# An antibody Fv against a CENP-V/GFA domain, mutation by mutation

Let's begin with the surface the antibody covered. Our target, a CENP-V/GFA domain-containing protein from Alphaproteobacteria, offered a largely nonpolar patch of strands, an exposed loop with a phenylalanine among acidic residues, and a rim of arginines and lysine. Every structure and binding effect you will meet here was computed, and none was measured.

Target: MVKGACECGAITYEMGAELGPVTACHCSQCRKISGHFTAATPAPIEAVAIKGEVRWYRSSQRAQRGFCPTCGSYLFWEEFDGLLYLMAGAFEAPTGLQMDGHIYYGDKGDYYEVRDGLPRYQTGRKSQVIKD

Starting Fv: VH: EVQLVQSGAEVKKPGASVKVSCKASGYNFDIDRMHWVRQAPGQGLEWIGGIDTDWNLRIYRRKFQGRVTMTADTSTSTVYMELSSLRSEDTAVYYCARVEGYALAYWGQGTLVTVSS VL: DVQVTQSPSSLSASVGDRVTITCRSSQSTYEDDPITFMSWYLHKPGKAPQLLIYETSNRFSGVPDRFSGSGSGTDFTLTISSLQPEDFATYYCMQARRFPYTFGQGTKVEIK

Co-folded model of the target and the binder:
Amino acid sequence: MVKGACECGAITYEMGAELGPVTACHCSQCRKISGHFTAATPAPIEAVAIKGEVRWYRSSQRAQRGFCPTCGSYLFWEEFDGLLYLMAGAFEAPTGLQMDGHIYYGDKGDYYEVRDGLPRYQTGRKSQVIKD
Amino acid sequence: EVQLVQSGAEVKKPGASVKVSCKASGYNFDIDRMHWVRQAPGQGLEWIGGIDTDWNLRIYRRKFQGRVTMTADTSTSTVYMELSSLRSEDTAVYYCARVEGYALAYWGQGTLVTVSS
Amino acid sequence: DVQVTQSPSSLSASVGDRVTITCRSSQSTYEDDPITFMSWYLHKPGKAPQLLIYETSNRFSGVPDRFSGSGSGTDFTLTISSLQPEDFATYYCMQARRFPYTFGQGTKVEIK
């Protein structure tokens, strides 16, 4: 069972389902909203038991992003298809999870490098893999 | 434009397994969000589960949990659904479908699976 | 699970008739989400289902304008303004807001 919390503890959550691997997204929106790039994994929203009052930012007609209103921790992304995307930085260790790759790597910020040996996709998965 | 072509009809005995394939073809086709639906004789449509290859996610309806496995081979643009421990009530036409706009937009032709002794 | 109840289960109609089919979900979508994930399908024996309406009111590509969808909250409607010979089929609604995705039980539209 994986648990998570915002930095201040006002929002906590637990997963009742197994989680898949964590994927990093380097797109410009993810960089602006998080302050770097995001790392997330999805679960059915009913499998995530949330405590506390999440502040939702409706980032488009099809998506919203969830934050702690007290400390500003970015915790959730949703596209209203029944899945909730969980920002892995808020998980309590040990998680038993591993990263599996990087999407939208073509939009990566210029101030960092990634040397973890995982696939780096130009855009979504099945796009061109970026090599050194 | 988008075409989903499924494997042919299957006849199985109770307790066996069946693996149905769904090959996507067409201009710029992507198999990233593929779901499976069945219809038993005289019954309505029943959602079985789905796969999202972009997020390496598999979600199954609870009644099929433990008996169904969905996989994808992106190199051949093919998804598979395997249903094990077959029972007579699993006799149905099985459809694959691609999700767009939160709906099942493109459908395979269906695969009849008959389970009989 | 979100249950979706369709009404009627069957109806008889003539070419040219206005036909109305309703679906009611056991649960509303999120209150602050204006996008409703009810979709409508047409299904004929021996053929794959066909998407008619997605996101409650949007016609899918190639669907004639005699088909329209509406609704909000828990109540959703498919309307066929003037029934054509090719419209005799079974119709299903489906919610995709919560897993598992669930269909209504179907409405069979038969020739009178």

I'll mark the binder's heavy and light chains H: and L:, and leave target residues unprefixed. Numbering is sequential along each chain.

At the start, CDR-H2 lay across the strands around Pro42, while CDR-H3, CDR-L1 and CDR-L3 gathered around the Phe80 loop. Each round was compared with the best design so far, our working design.

## Round 1: L:Tyr30→Asn and L:Ala96→Ser

With L:Tyr30→Asn and L:Ala96→Ser, predicted binding was essentially unchanged. Neither residue at L:30 touched the target consistently, and serine at L:96, like alanine, only grazed Phe80, Asp81 and Gly82. L:Arg98 stopped packing against Glu46, apparently at little cost. The start remained the working design.

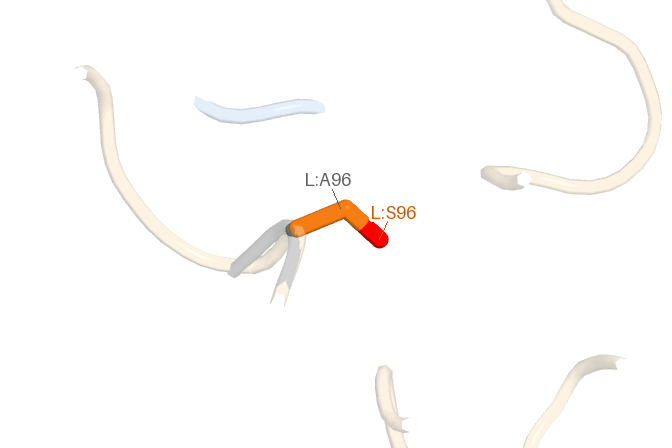
L:Ala96→Ser, with the old side chain gray and the new orange; target residues, blue in close-ups, were too distant to draw here. Only one of the repeated predictions is pictured each time, with dashes for its possible hydrogen bonds; the text counts only contacts that most of the models share.

## Round 2: H:Asp32→Tyr and L:Asp33→Lys

H:Asp32→Tyr with L:Asp33→Lys was predicted to weaken binding greatly. H:Asp32 had only brushed Lys126, but L:Asp33 had formed a salt bridge with Arg58. Lysine would turn that attraction into repulsion, a plausible cause, although the pair gave no reliable bound structure and neither mutation was tested alone.

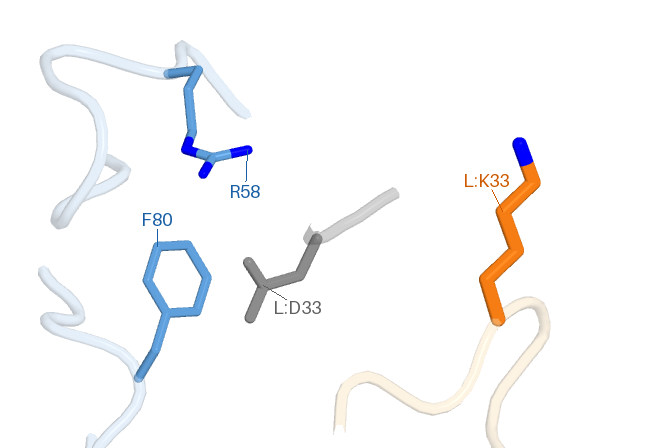
L:Asp33→Lys beside Arg58 and Phe80, overlaid on the earlier pose.

## Round 3: H:Trp55→Leu and H:Leu57→Arg

Predicted binding fell sharply with H:Trp55→Leu and H:Leu57→Arg. The tryptophan had covered Thr23, Ala40, Pro42 and Tyr85, and H:Leu57 had rested against Pro42 and Leu83. The variant could not be placed with confidence, but shrinking one side chain and charging the other probably suited this nonpolar patch poorly.

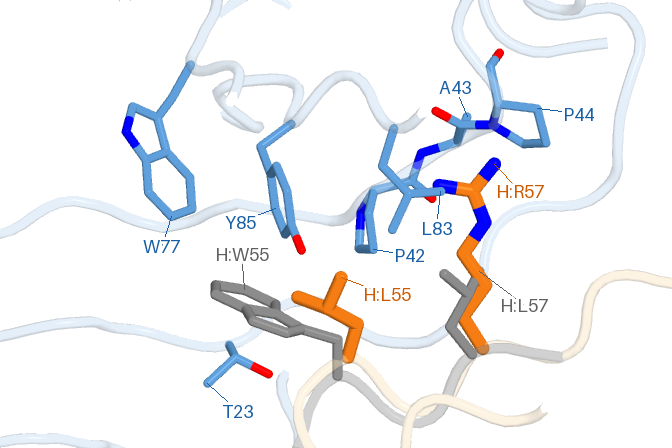
H:Trp55→Leu and H:Leu57→Arg overlaid on the earlier pose, near Thr23, Pro42, Leu83 and Tyr85.

## Round 4: H:Trp55→Leu and L:Ala96→Ser

Pairing H:Trp55→Leu with L:Ala96→Ser reduced predicted binding. Of the tryptophan's partners, leucine kept only Pro42, while the serine remained marginal to the interface. H:Asp32 gained packing against Lys126, evidently too little to compensate. Since the serine had appeared harmless in round 1, losing the broad indole ring was the likelier cause.

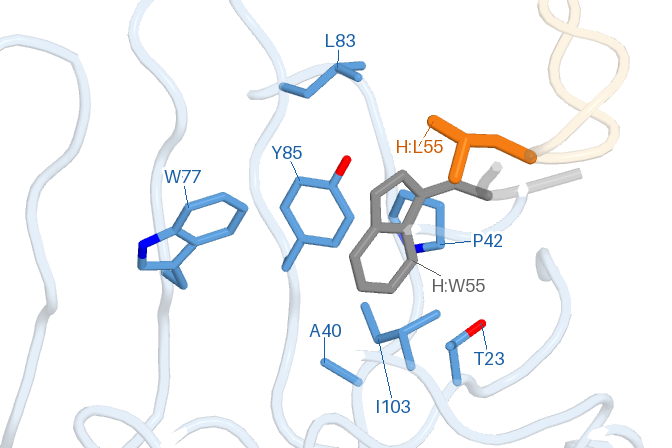
H:Trp55→Leu among Thr23, Ala40, Pro42 and Tyr85.

## Round 5: L:Phe99→Leu

On its own, L:Phe99→Leu was predicted to weaken binding severely. The phenylalanine had lain against Gly82 and Leu83, and no dependable complex emerged without it. Notice that leucine is hydrophobic too. Glycine leaves its backbone exposed, and a flat ring may have covered that surface better than a branched side chain could.

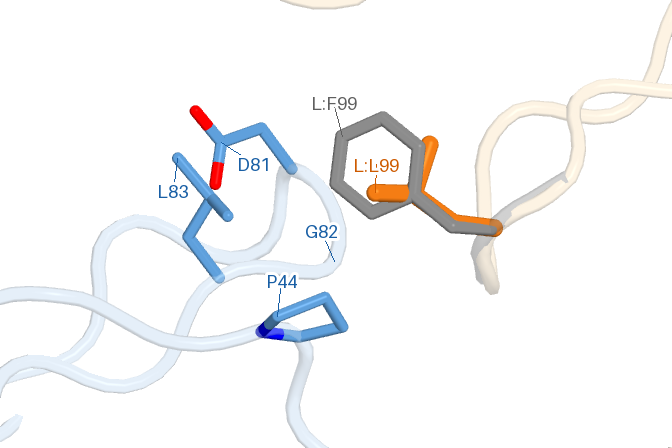
L:Phe99→Leu on the earlier pose, with Pro44, Asp81, Gly82 and Leu83.

## Round 6: H:Tyr102→Arg and L:Arg97→Met

H:Tyr102→Arg and L:Arg97→Met together greatly reduced predicted binding. The tyrosine had packed against Arg62, Glu79 and Asp81 and hydrogen-bonded to the Glu79 backbone. L:Arg97 had made a salt bridge with Glu78, packing with Phe80 and a backbone hydrogen bond with Gly82.

The variant's placement was uncertain. A positive charge beside Arg62, the missing salt bridge, or both could have been responsible.

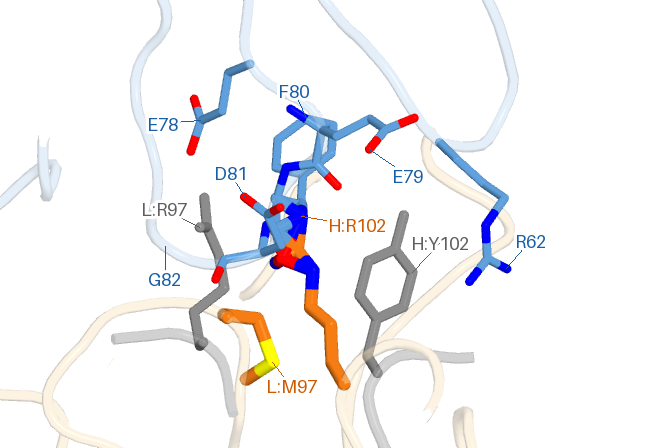
H:Tyr102→Arg and L:Arg97→Met with Arg62 and the stretch from Glu78 to Gly82.

## Round 7: L:Pro34→Gln and L:Glu55→Leu

Next came L:Pro34→Gln with L:Glu55→Leu, and predicted binding dropped steeply. The proline had scarcely reached Arg58, whereas the glutamate had formed a salt bridge with Arg62, which leucine cannot do. Replacing proline may also have loosened CDR-L1, though there was no trustworthy structure to inspect. The working design was still the start.

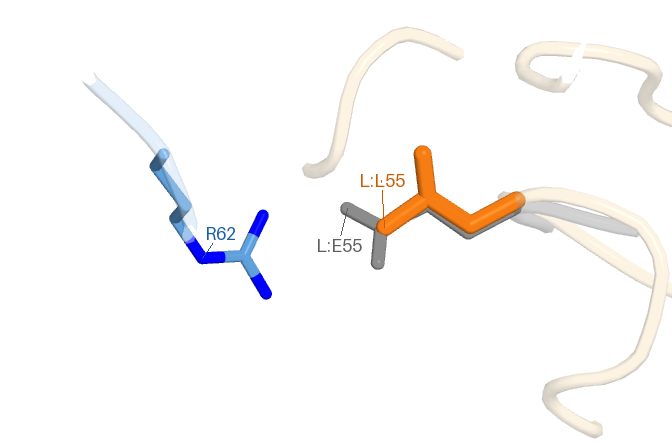
L:Glu55→Leu beside Arg62, superposed on the earlier pose.

## Round 8: H:Asp54→Tyr

H:Asp54→Tyr was predicted to strengthen binding greatly. Aspartate had made a salt bridge with Lys126, along with packing and a backbone hydrogen bond to Arg125. Tyrosine kept only the Arg125 packing, but added hydrogen bonds to Thr23 and Asp100 and packed against Asp100 as well. Next door, H:Trp55 gained Pro21.

The long ring and its hydroxyl seem to have outweighed both the lost salt bridge and a new approach of H:Arg98 to the similarly charged Lys126. This became the working design.

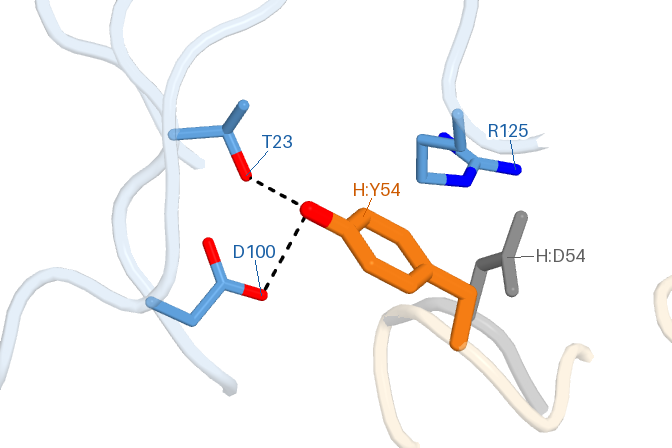
H:Asp54→Tyr with Thr23, Asp100 and Arg125, the old binder overlaid on the new pose.

## Round 9: L:Ala96→Arg

Predicted binding was far weaker after L:Ala96→Arg. Alanine had sat just within reach of the Phe80 loop, and the variant found no convincing placement. You might expect arginine to pair with Asp81, but with serine tolerated here, the position probably had room only for something small.

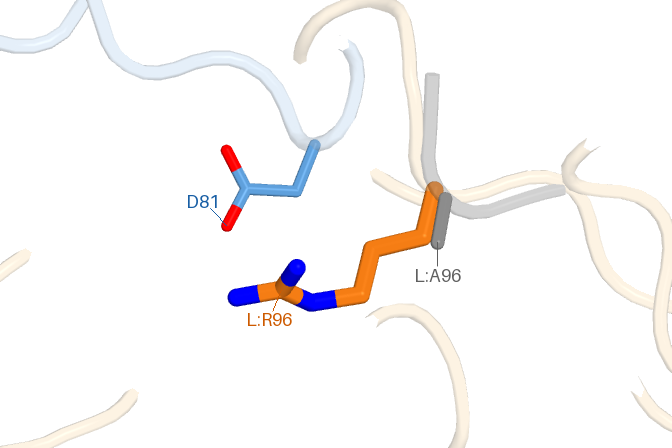
L:Ala96→Arg near Asp81, laid over the earlier pose.

## Round 10: H:Tyr54→Asp and H:Trp55→Leu

Combining H:Tyr54→Asp with H:Trp55→Leu was predicted to weaken binding. Aspartate held on to Arg125 but lost Thr23 and Asp100. Where tryptophan had spanned Pro21, Thr23, Thr41, Pro42 and Tyr85, leucine reached just Tyr85. Both losses plausibly contributed.

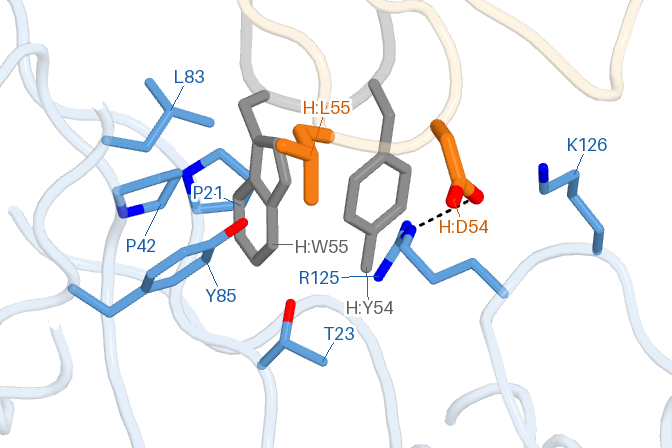
H:Tyr54→Asp and H:Trp55→Leu amid Pro21, Thr23, Pro42, Tyr85 and Arg125.

## Round 11: H:Trp55→Leu

Taken alone, H:Trp55→Leu greatly reduced predicted binding. Leucine retained only Pro42, and although H:Asp32 picked up Lys126, H:Tyr54 lost its hydrogen bonds and its packing against Asp100. So tryptophan appeared both to cover the strands and to position its neighbor. The contacts did not explain why round 10's double mutation fared less badly.

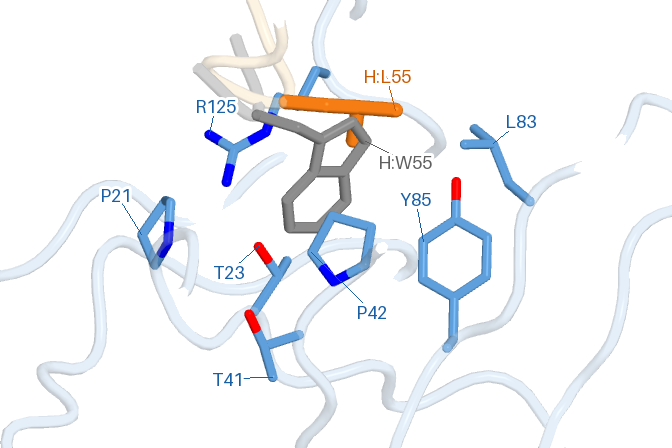
H:Trp55→Leu facing Pro21, Thr23, Thr41, Pro42 and Tyr85.

## Round 12: H:Trp55→Leu and L:Phe37→Tyr

H:Trp55→Leu plus L:Phe37→Tyr also left predicted binding much weaker. L:Tyr37 preserved the packing against Phe80 and added a hydrogen bond to the Glu79 backbone, and H:Asn56 gained Pro21. But leucine again held only Pro42, and H:Tyr54 again let go of Thr23 and Asp100. Given round 11, the leucine alone could account for the result.

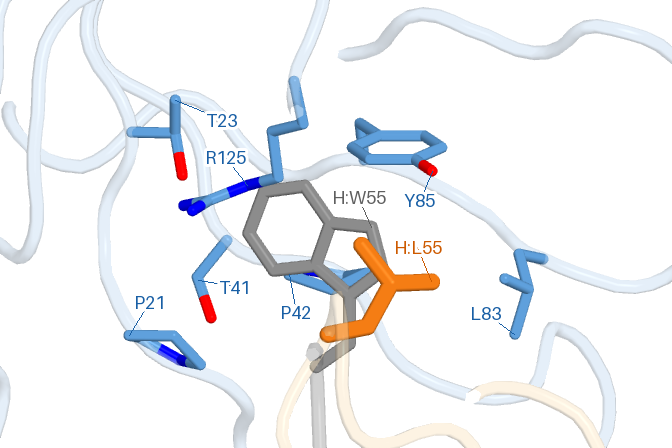
H:Trp55→Leu with Pro21, Thr23, Pro42, Tyr85 and Arg125.

## Round 13: H:Leu57→Ile and H:Tyr102→Phe

With H:Leu57→Ile and H:Tyr102→Phe, predicted binding improved. Isoleucine traded Leu83 for Pro42 and Pro44. Phenylalanine gave up Glu79, hydrogen bond included, kept Arg62 and Asp81, and gained Phe80. H:Arg98 also no longer sat close to Lys126.

The ring at H:102 thus seemed to matter more than its hydroxyl, though neither mutation could be credited separately. Both entered the working design.

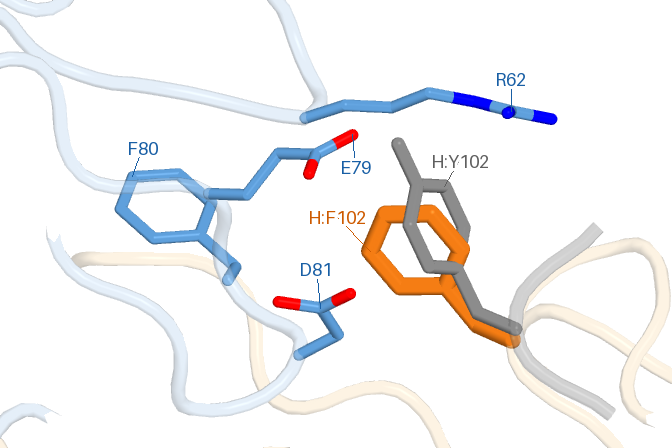
H:Tyr102→Phe among Arg62, Glu79, Phe80 and Asp81.

## Round 14: H:Asn56→Arg and H:Ile57→Leu

H:Asn56→Arg with H:Ile57→Leu was predicted to strengthen binding, and both were carried forward. Asparagine had only skimmed Glu18, and arginine did no more with Gly20 and Pro21. The restored leucine left Pro42 and Pro44 for Leu83. These modest shifts offered no clear explanation for the gain.

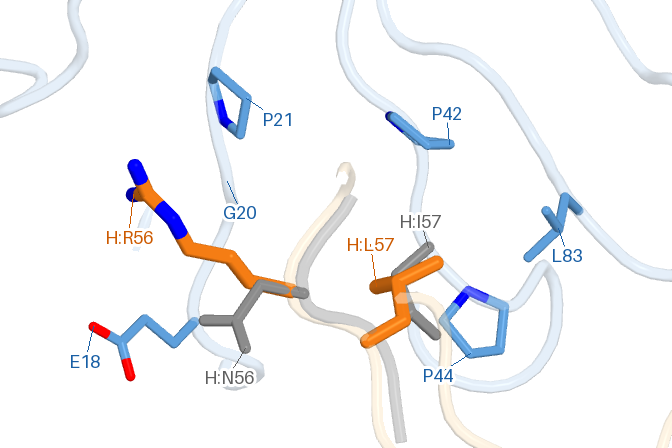
H:Asn56→Arg and H:Ile57→Leu with Glu18, Gly20, Pro21, Pro42, Pro44 and Leu83.

## Round 15: H:Tyr54→Asp and L:Pro34→Arg

A large drop in predicted binding followed H:Tyr54→Asp and L:Pro34→Arg. Aspartate recovered its Lys126 salt bridge and backbone bond to Arg125, but surrendered the tyrosine's packing and hydrogen bonds. L:Pro34 had by now settled against Phe80, whereas arginine sat near Arg58, positive against positive. H:Trp55 also lost Pro21 and Arg125, and L:Phe37 lost Arg62, so the damage was probably shared.

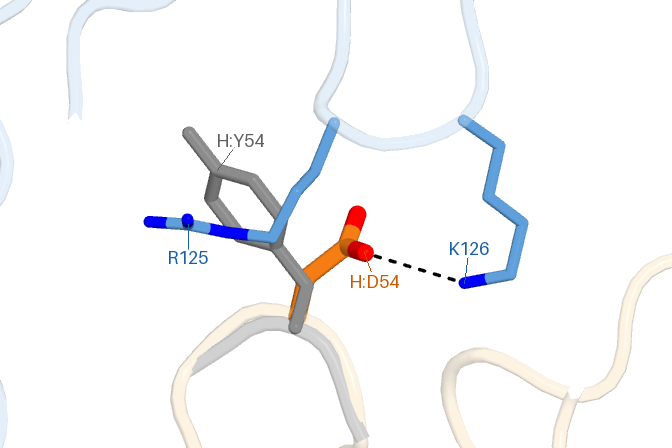
H:Tyr54→Asp beside Arg125 and Lys126, the old binder overlaid on the new pose.

## Round 16: L:Pro34→Asp and L:Arg97→Trp

L:Pro34→Asp together with L:Arg97→Trp reduced predicted binding, so neither was kept. Aspartate lost the proline's contact with Phe80 and found no lasting partner. Tryptophan preserved the Phe80 packing and the backbone bond to Gly82, but could not replace the salt bridge with Glu78. Either loss might have mattered.

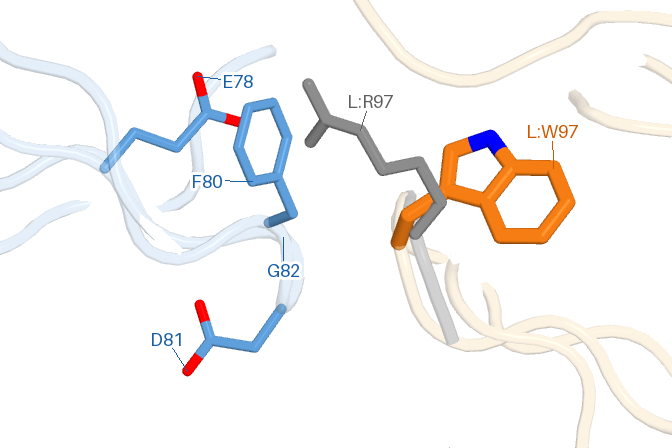
L:Arg97→Trp with Glu78, Phe80, Asp81 and Gly82.

## What this target wants from a binder

The best design overall came from round 14. It differed from the start by H:Asp54→Tyr, H:Asn56→Arg and H:Tyr102→Phe, and its predicted binding was far stronger.

Final Fv: VH: EVQLVQSGAEVKKPGASVKVSCKASGYNFDIDRMHWVRQAPGQGLEWIGGIDTYWRLRIYRRKFQGRVTMTADTSTSTVYMELSSLRSEDTAVYYCARVEGFALAYWGQGTLVTVSS VL: DVQVTQSPSSLSASVGDRVTITCRSSQSTYEDDPITFMSWYLHKPGKAPQLLIYETSNRFSGVPDRFSGSGSGTDFTLTISSLQPEDFATYYCMQARRFPYTFGQGTKVEIK

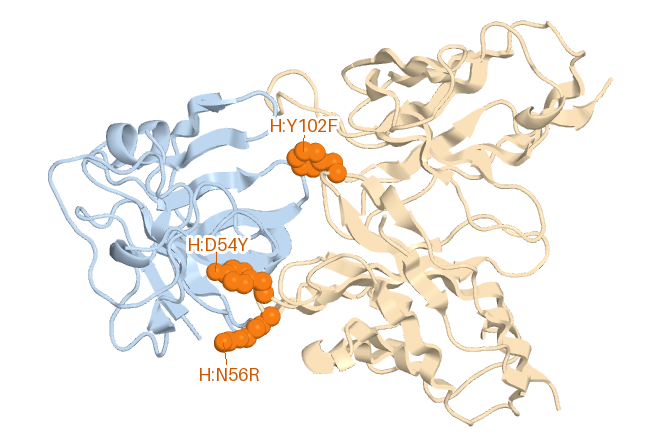
The final complex, with the target pale blue, the binder pale orange, and side chains that differ from the start as orange spheres.

So what should you take away? The predictions favored aromatic side chains at the main contacts: tyrosine at H:54 reaching Thr23 and Asp100, tryptophan at H:55 across the strands, and phenylalanine at L:99 over Gly82 and Leu83. Single mutations supported each of these, as well as keeping L:96 small.

On the less direct evidence of paired mutations, they favored a ring at H:102, leucine or isoleucine at H:57, and proline at L:34. They also favored complementary charges, with L:Glu55 facing Arg62 and L:Arg97 facing Glu78. The salt bridge from H:Arg33 to Asp81 appeared in both the starting and final designs but was never tested.

Finally, the predictions argued against trading the rings at H:55 or L:99 for leucine, putting charge on the nonpolar patch, or pointing positive side chains at Arg58 and Arg62.